Changing a minibinder against Asp3, one candidate at a time

The target is accessory Sec system protein Asp3, or possibly one domain of it.

Target sequence: MIITQRQSIHWGEVGGTYMYGSTVSYYPDKSVRLYNPLLPSGEILKTWFSSVNYQAARTQPQLPLLKRNQEYQLSLVFDCQPENGVYTKITFFDRYGDILEEKVEKVKDFIFTYPEDSYTYQVSLLSAGFESLTFYHFSIKEIRSV

Starting binder sequence: QSLEEILRAARRRGRNPERLFARLSRFLTPEEREILRDILENYERQIARLARANRDGGEGADRARRALYRSFIAFLILFIRSFQRRRRRRQQ

Modelled complex:
């Protein structure tokens, strides 16, 4: 039996956070509250990266290393008003940096397979018309492969 | 008439959102329709909030309303393309 260790991924630093006109509050438990009743839908609120880009502020990758062709469950923990006011996007890139696959999910829990030709991936939160959002963390967990 | 043509026309002309949703729905699964319905409802809430904040109207309010519409269309396009990519992978 292989036990997959859960990684909790928090909002992190302000860099990579789009907050044009938003009120942003950071809390001691690393949670973040955003208030922006007029933020247009489709705006990227935050992106987490699986690779380092030294020209983009030398940020350590926040996303775990994943196995190709393996199934994973992504689980987010947040409160949003209205409940359907935010969506999750996961984007996979090939070795040349081109988009290989892109998924947009409404639910807080979803399964994905890491594509065979994927070299890096990103997870983004998208505005879908929220007024307020309190984001705690998310995790990516391997689903038993054997 | 294809999803691409419907989306291109909506981008250019500013179509009624309910009629746009009705036209797109013909090409969608029930689950996909539910997602797009949520997007439409959120857009309508944002329009209502904008109207309350700008009761006097004017050019600023009109510009903001047009910006919300453009963002709504861009968001629909994102989901439609995501749905199409999923279907292609399943059919192979």
């Amino acid at each position: 039996m292989i036990i997959t260790q859960r990684q909790s991924i928090h909002w992190g630093e302000v860099g990579g956070t789009y907050m044009y006109g938003s009120t942003v509050s950071y809390y001691p438990d690393k949670s973040v509250r955003l208030y922006n009743p007029l933020l247009p839908s489709g705006e990227i609120l935050k992106t987490w990266f699986s690779s380092v880009n030294y020209q983009a502020a030398r940020t350590q990758p926040q996303l775990p290393l994943l196995k190709r062709n393996q199934e994973y469950q992504l689980s987010l923990v947040f409160d949003c008003q209205p409940e359907n006011g935010v969506y999750t996007k996961i984007t996979f890139f090939d070795r040349y940096g081109d988009i290989l696959e892109e998924k947009v999910e409404k639910v807080k829990d979803f399964i994905f397979t890491y594509p065979e030709d994927s070299y890096t991936y990103q997870v983004s939160l998208l505005s879908a018309g929220f007024e307020s959002l309190t984001f705690y963390h998310f995790s990516i967990k391997e689903i038993r492969s054997v | 008439q294809s999803l691409e043509e419907i989306l291109r026309a909506a981008r250019r002309r500013g179509r009624n959102p309910e009629r746009l949703f009705a036209r797109l729905s013909r090409f969608l699964t029930p689950e996909e329709r539910e997602i797009l319905r949520d997007i439409l409802e959120n857009y309508e809430r944002q329009i209502a909030r904008l109207a309350r904040a700008n009761r006097d109207g004017g050019e600023g309010a009109d510009r903001a309303r047009r910006a919300l519409y453009r963002s709504f269309i861009a968001f629909l396009i994102l989901f439609i393309r995501s749905f199409q990519r999923r279907r292609r992978r399943r059919q192979q």

Every structure and outcome here comes from computation, and none from a binding experiment.

Candidate 1. Asp38Leu, Arg45His and Arg49Gln, all in the binder's third helix, are together predicted to destabilize the complex relative to the starting design, which remains the running best. Originally, Asp38 forms a salt bridge with target Lys106, Arg45 hydrogen-bonds to target Asn84, and Arg49 to the backbone of target Pro37 and Gly129. The replacements give up charge and, at 45 and 49, reach, but the candidate cannot be placed reliably enough to show which loss matters.

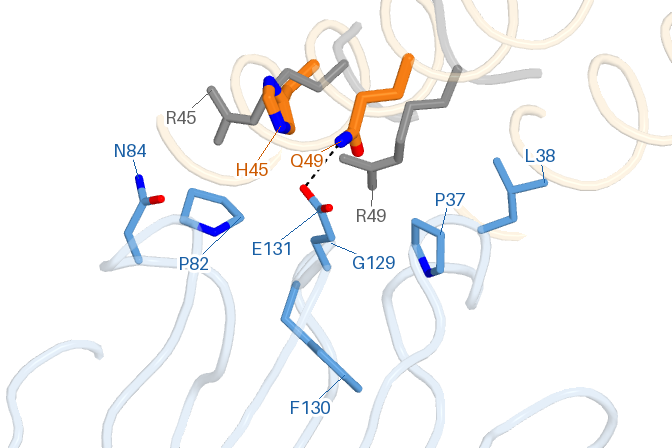
Arg49Gln and Arg45His near target Pro37, Pro82, Asn84 and Gly129, with old side chains in gray, new ones in orange and target residues in blue. In every panel, a dashed line is a polar contact in that particular model; the discussion ignores those that don't recur across predictions.

Candidate 2. With Glu41Phe and Phe75Tyr, predicted affinity falls. Glu41 has no lasting contact, whereas Phe75, in the fourth helix, nestles against target Ser41, Gly42, Leu126 and Ala128. Tyrosine's hydroxyl may lack room or a partner there, though the new binding geometry is too uncertain to tell.

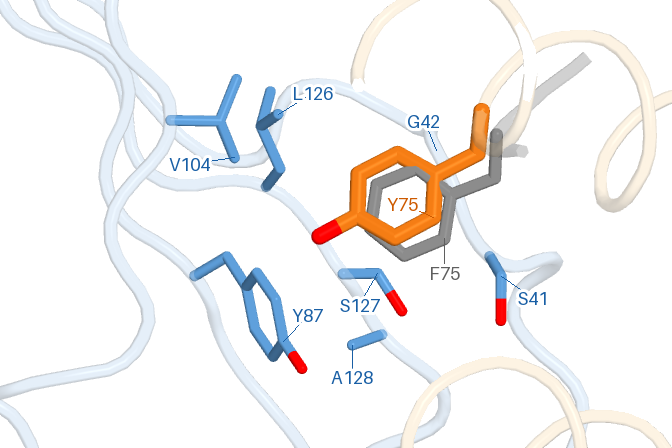
Phe75Tyr beside target Ser41, Gly42, Leu126 and Ala128.

Candidate 3. Asn42Tyr, Arg45Trp and Arg86Ile come out behind in the prediction. In the running best, Asn42 hydrogen-bonds to the backbone of target Asn84 and Ala128, Arg45 lies against target Pro82, and Arg86 pairs with target Glu105. No dependable arrangement emerges for the candidate. Bulky rings may suit these target loops less well than flexible polar side chains do.

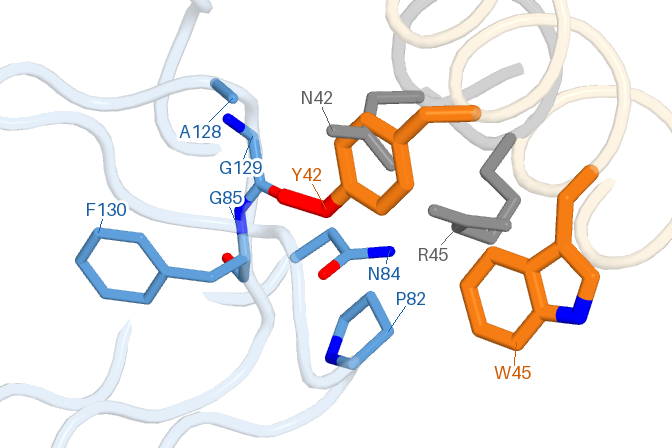
Asn42Tyr and Arg45Trp near target Pro82, Asn84 and Ala128.

Candidate 4. Arg49Val and Ala53Arg are predicted to stabilize the complex, and both enter the running best. Val49 trades arginine's backbone hydrogen bonds for nonpolar contact with target Pro37 and Leu38, and Arg53 reaches that leucine where alanine had no steady partner. Binder Leu50 now meets it too. Meanwhile, binder Arg45 gains a hydrogen bond to the backbone of target Gly129 and a salt bridge with target Glu131, while binder Gln46 lets go of target Ser41 and Gly129. Better coverage of the hydrophobic proline and leucine plausibly contributes to the gain.

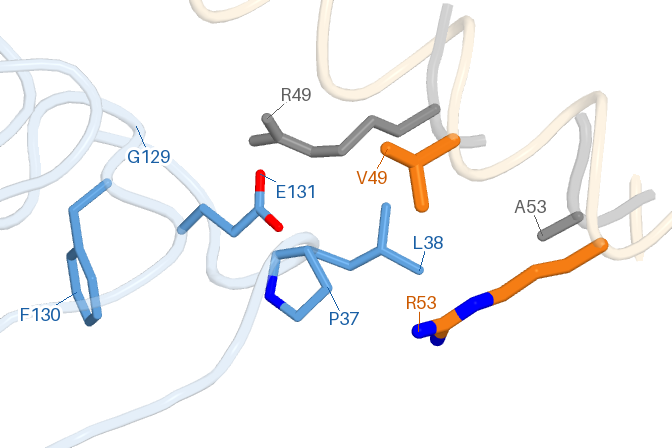
Arg49Val and Ala53Arg near target Pro37, Leu38, Gly129 and Glu131.

Candidate 5. The modelled interface improves with Ala67Arg and Ser82Asn, which are carried forward. Neither of the small original residues in the fourth helix holds a steady contact. Arg67 now rests against target Pro40, and Asn82 just reaches target Glu102 and Val104. Longer side chains seem to extend the interface, although their separate contributions are unknown.

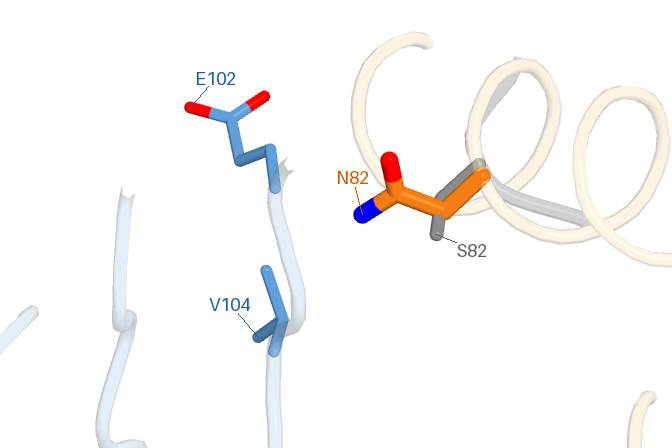
Ser82Asn beside target Glu102 and Val104.

Candidate 6. Gln46Trp and Asn82Trp are predicted to be strongly deleterious. In the running best, Gln46 hydrogen-bonds to the backbone of target Pro37 and Leu39, while Asn82 only brushes the strand carrying target Val104. Tryptophan cannot reproduce glutamine's amide bonding and may crowd either site, but the candidate's position on the target is unresolved.

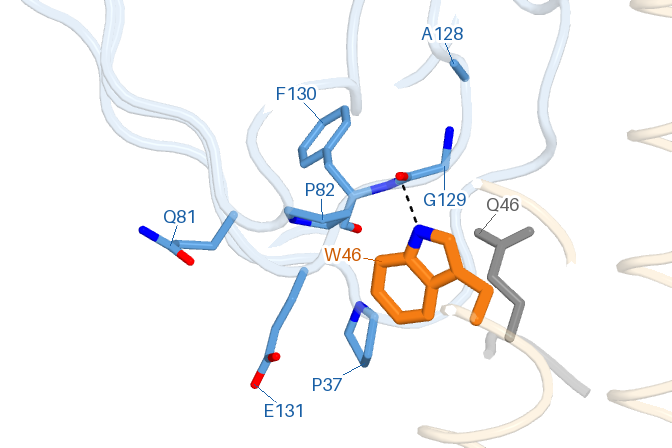
Gln46Trp near target Pro37, Gly129, Phe130 and Glu131.

Candidate 7. Predicted affinity falls with Arg45Tyr and Gln46Pro. Tyr45 lies against target Pro37, Phe130 and Glu131, replacing arginine's salt bridge to that glutamate with a hydrogen bond. Pro46 touches target Leu38 but loses glutamine's backbone bonds, and binder Asn42 loses hydrogen bonds to target Asn84 and Ala128. The added packing apparently does not repay these polar losses, and proline may also strain the helix.

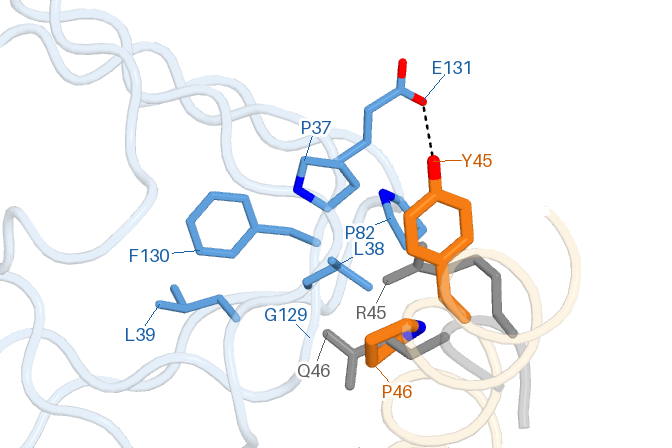
Arg45Tyr and Gln46Pro near target Pro37, Leu38, Phe130 and Glu131.

Candidate 8. Asn42Phe and Asn82Gly leave the design far behind in the prediction. Phenylalanine has no way to make the hydrogen bonds that Asn42 forms with target Asn84 and Ala128. Glycine removes the light contact at 82 and tends to loosen helices. Either could matter, and the model offers no trustworthy complex to inspect.

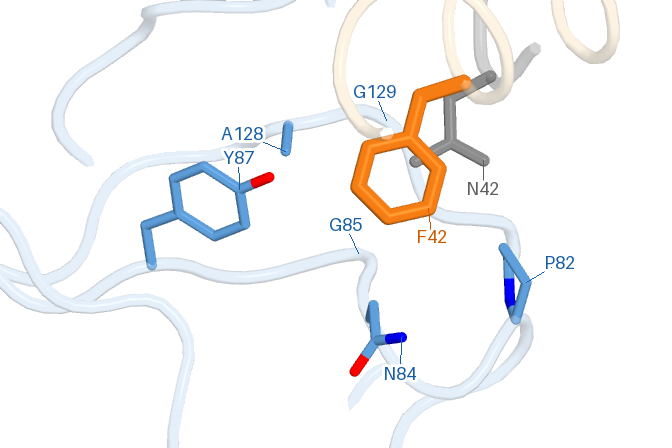
Asn42Phe near target Pro82, Asn84, Ala128 and Gly129.

Candidate 9. With Asp38Asn and Phe75Tyr, the modelled interface deteriorates sharply. Asparagine keeps the shape of Asp38 but lacks the charge for its salt bridge with target Lys106. Tyrosine again adds a hydroxyl where Phe75 meets target Ser41, Gly42 and Ala128. The new contacts cannot be determined, but a second setback involving Tyr75 suggests that this site dislikes the extra polar group.

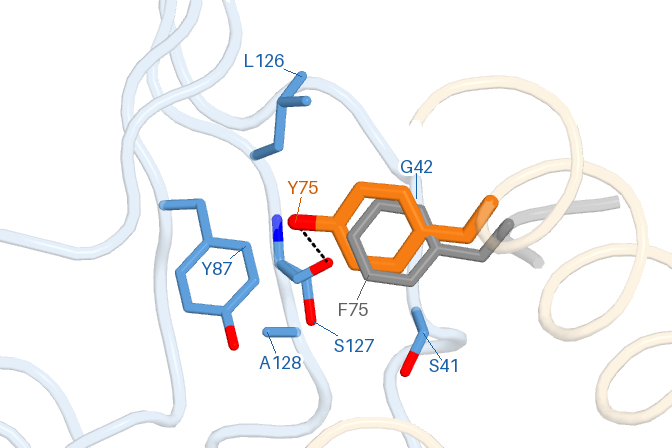
Phe75Tyr beside target Ser41, Gly42, Tyr87 and Ala128.

Candidate 10. Gln46Tyr, Leu50Trp and Arg89His are predicted to destabilize the complex greatly. They replace the backbone-binding glutamine, a leucine touching target Leu38, and an arginine paired with target Glu101. Two large rings a helical turn apart may crowd the target loop, and histidine is mostly uncharged. These remain guesses, since the model cannot settle on a placement.

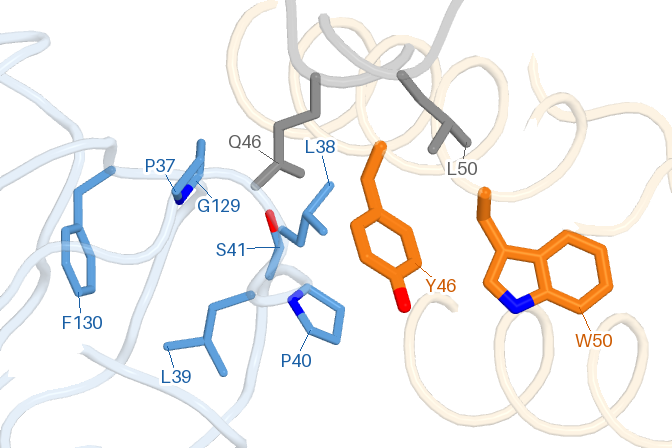
Gln46Tyr and Leu50Trp near target Pro37, Leu38, Leu39 and Pro40.

Candidate 11. Predicted affinity rises with Ser71Gly and Arg86Glu, giving a new running best. Ser71 sits against target Pro40, whereas glycine only grazes Pro40 and Ser41. Arg86 has no steady partner by this stage, and Glu86 comes just within reach of target Lys103. Elsewhere, binder Phe75 gains contact with target Tyr87, and binder Asn82 hydrogen-bonds to the backbone of target Val104. The benefit may therefore be indirect, with the fourth helix seating better once the serine side chain is gone.

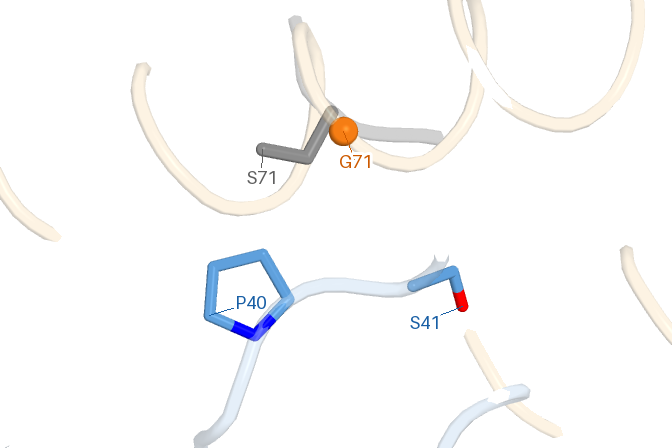
Ser71Gly beside target Pro40 and Ser41.

Candidate 12. Ile35Asp and Asp38Glu are predicted to be roughly neutral and are not kept. Ile35 gives up its contact with target Tyr87, and Asp38 its hydrogen bond to target Asn84. Both new acidic residues form salt bridges with target Lys106. The exchange seems even, perhaps because water competes well for exposed charges.

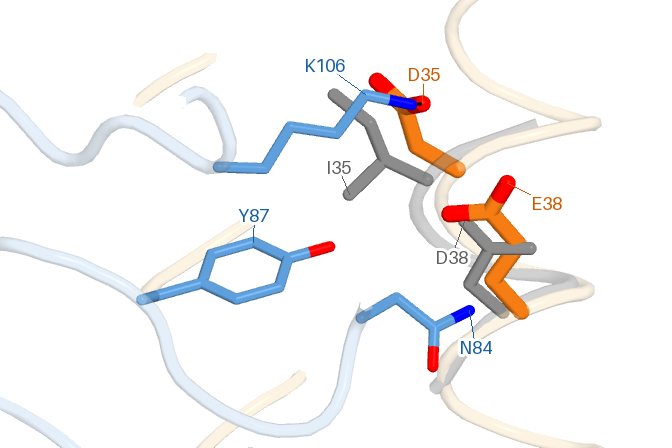
Asp38Glu and Ile35Asp near target Asn84, Tyr87 and Lys106.

Candidate 13. The modelled interface deteriorates with Asn42Leu, Gln46Met and Leu68Val. Leu42 fits against target Pro82, Asn84 and Ala128, and Met46 against target Leu38 and Gly129, but neither keeps the hydrogen bonds of the amide it replaces. The shorter Val68 also draws back from target Leu38 and Pro40. Similar size is probably not enough at 42 and 46, where the target presents polar backbone groups.

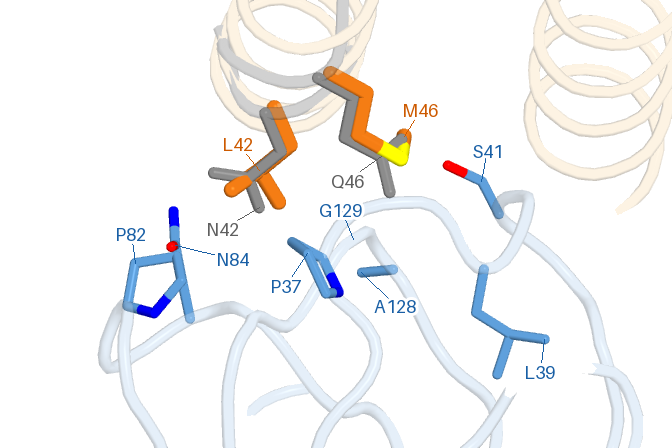
Asn42Leu and Gln46Met near target Pro37, Leu39, Asn84, Ala128 and Gly129.

Candidate 14. Gln46Lys and Arg67Glu bring a steep fall in predicted affinity. Lys46 keeps the hydrogen bonds to the backbone of target Pro37 and Leu39, adds others to target Asn36 and Phe130, and fits closely into the loops. Glu67 skims target Pro40 much as arginine does, while binder Arg85 loses its salt bridge with target Glu102. These contacts do not explain so large a drop, though burying lysine's charge could be costly.

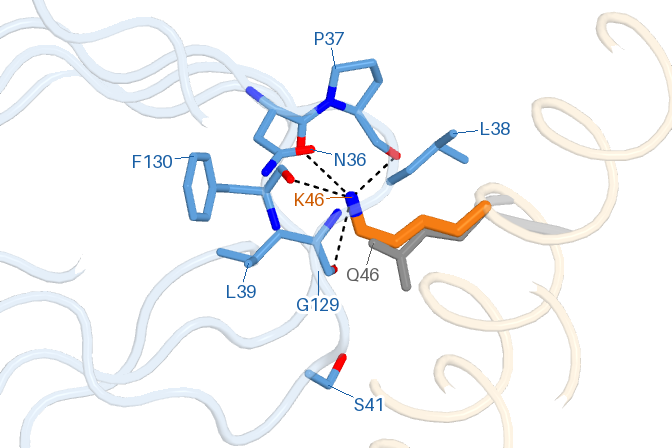
Gln46Lys among target Asn36, Pro37, Leu39, Gly129 and Phe130.

Candidate 15. Asp38Lys and Gln46Leu are predicted to be deleterious. Lys38 still touches target Asn84 but loses the hydrogen bond to it, and brings a positive charge to the neighborhood of target Lys106. Leu46 leans on target Gly129 without bonding to the backbone of Pro37 or Leu39. The lost hydrogen bonds are a likely cause.

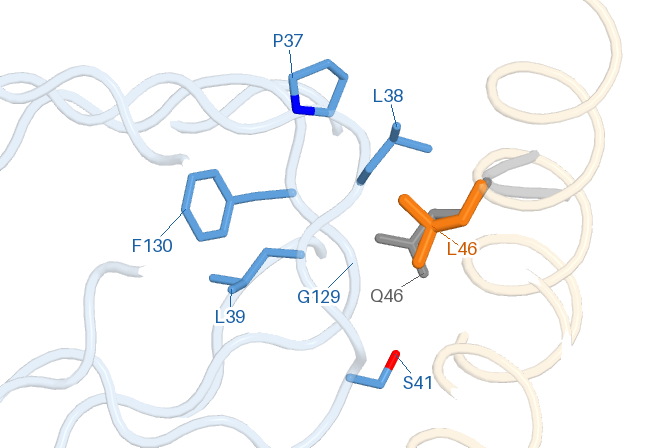
Gln46Leu near target Pro37, Leu39 and Gly129.

Candidate 16. Arg67Ile and Asn82Tyr come out behind in the prediction. Position 67 stays in faint contact with target Pro40. Tyr82 lies against target Lys103 and gives up asparagine's hydrogen bond to the backbone of target Val104. Binder Leu78 also loses that valine, and binder Arg89 its salt bridge with target Glu101, suggesting that the ring disturbs how the helix meets this strand.

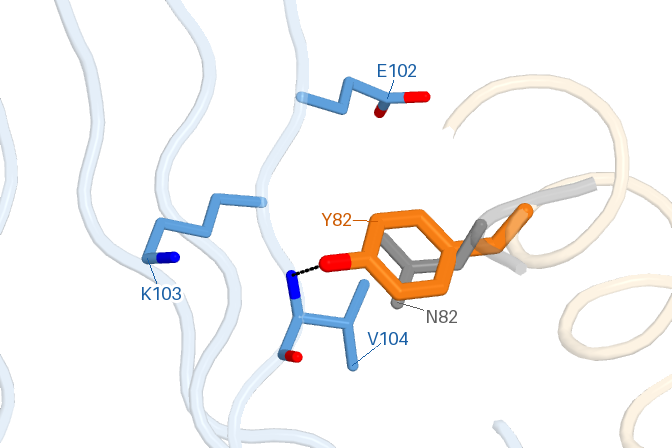
Asn82Tyr beside target Glu102, Lys103 and Val104.

Candidate 17. Ile35Thr, Leu50Ala and Phe79Val are predicted to be beneficial, and all join the running best. Thr35 exchanges contact with target Tyr87 for a hydrogen bond to target Lys106. Ala50 retains only a trace of leucine's contact with target Leu38, and Val79 keeps target Tyr87 while releasing Val104. Binder Arg85 settles against target Glu102, but binder Asn42 loses its bond to the backbone of target Asn84, and binder Glu86 comes close to the like charge of target Glu105. Smaller side chains may let the helices fit better, although this mixed set of contacts does not clearly account for the gain.

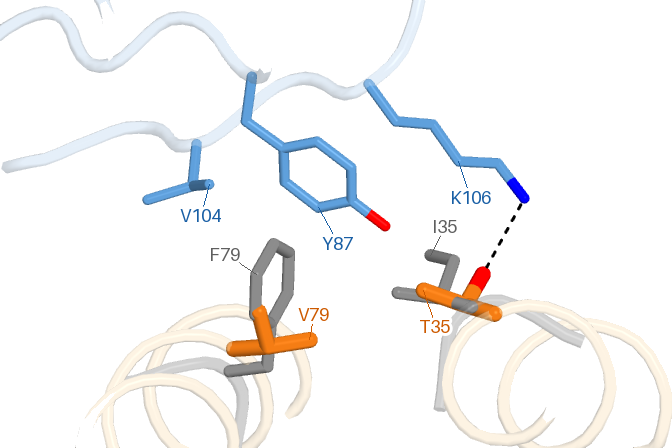
Ile35Thr and Phe79Val near target Tyr87, Val104 and Lys106.

Candidate 18. Ile39Leu and Phe75Ile leave predicted affinity essentially unchanged, so the running best stands. Leu39 meets target Tyr87 and Ala128, where isoleucine only grazes the tyrosine. Ile75 keeps phenylalanine's contacts with target Ser41, Gly42 and Tyr87 but loses Ala128. One change may compensate for the other, and in this pairing an aromatic ring at 75 appears dispensable.

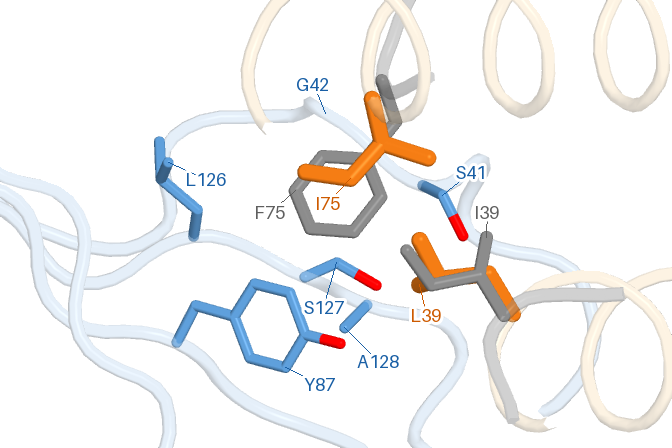
Phe75Ile and Ile39Leu near target Ser41, Gly42, Tyr87 and Ala128.

The best design overall is candidate 17, which comes out far ahead of the start in the prediction and has a confidently modelled interface. It carries Ile35Thr, Arg49Val, Leu50Ala, Ala53Arg, Ala67Arg, Ser71Gly, Phe79Val, Ser82Asn and Arg86Glu.

Final binder sequence: QSLEEILRAARRRGRNPERLFARLSRFLTPEERETLRDILENYERQIAVAARRNRDGGEGADRARRRLYRGFIAFLILVIRNFQRERRRRQQ

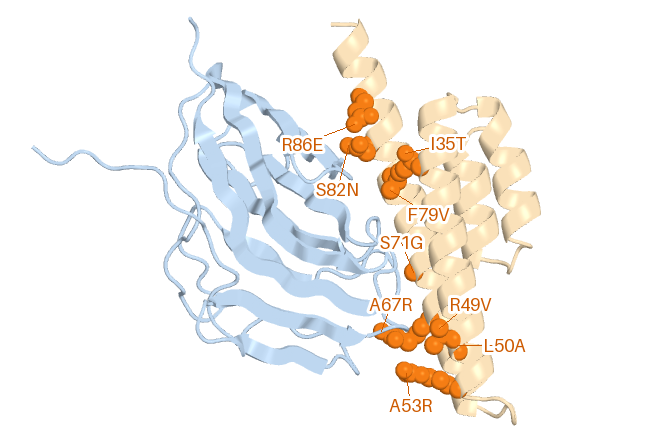
The whole final complex, with the target in pale blue, the binder in pale orange and the side chains that differ from the start as orange spheres.

Because changes always come in groups, the preference at any one position is an inference. The predictions favor neutral amides where the binder meets exposed target backbone: Asn42 at target Asn84 and Ala128, Gln46 at target Pro37 and Leu39, and Asn82 at target Val104. They also favor nonpolar contact, with binder Val49, Leu68 and the stem of Arg67 covering target Pro37, Leu38 and Pro40. Binder Phe75 lies over target Ser41, Gly42, Tyr87 and Ala128, with Val79 against the same tyrosine and Leu78 against target Val104.

Around this core, the predictions favor arginine at binder position 45 beside target Pro82 and Glu131, and at 85 and 89 opposite target Glu102 and Glu101. A polar residue at 35, an acid at 38 and small residues at 50 and 71 also suit the modelled complex. The changes to avoid, on these predictions, are large rings at 42, 45, 46, 50 and 82, tyrosine at 75, and replacement of the backbone-binding amides, even by a side chain that appears to make more contacts.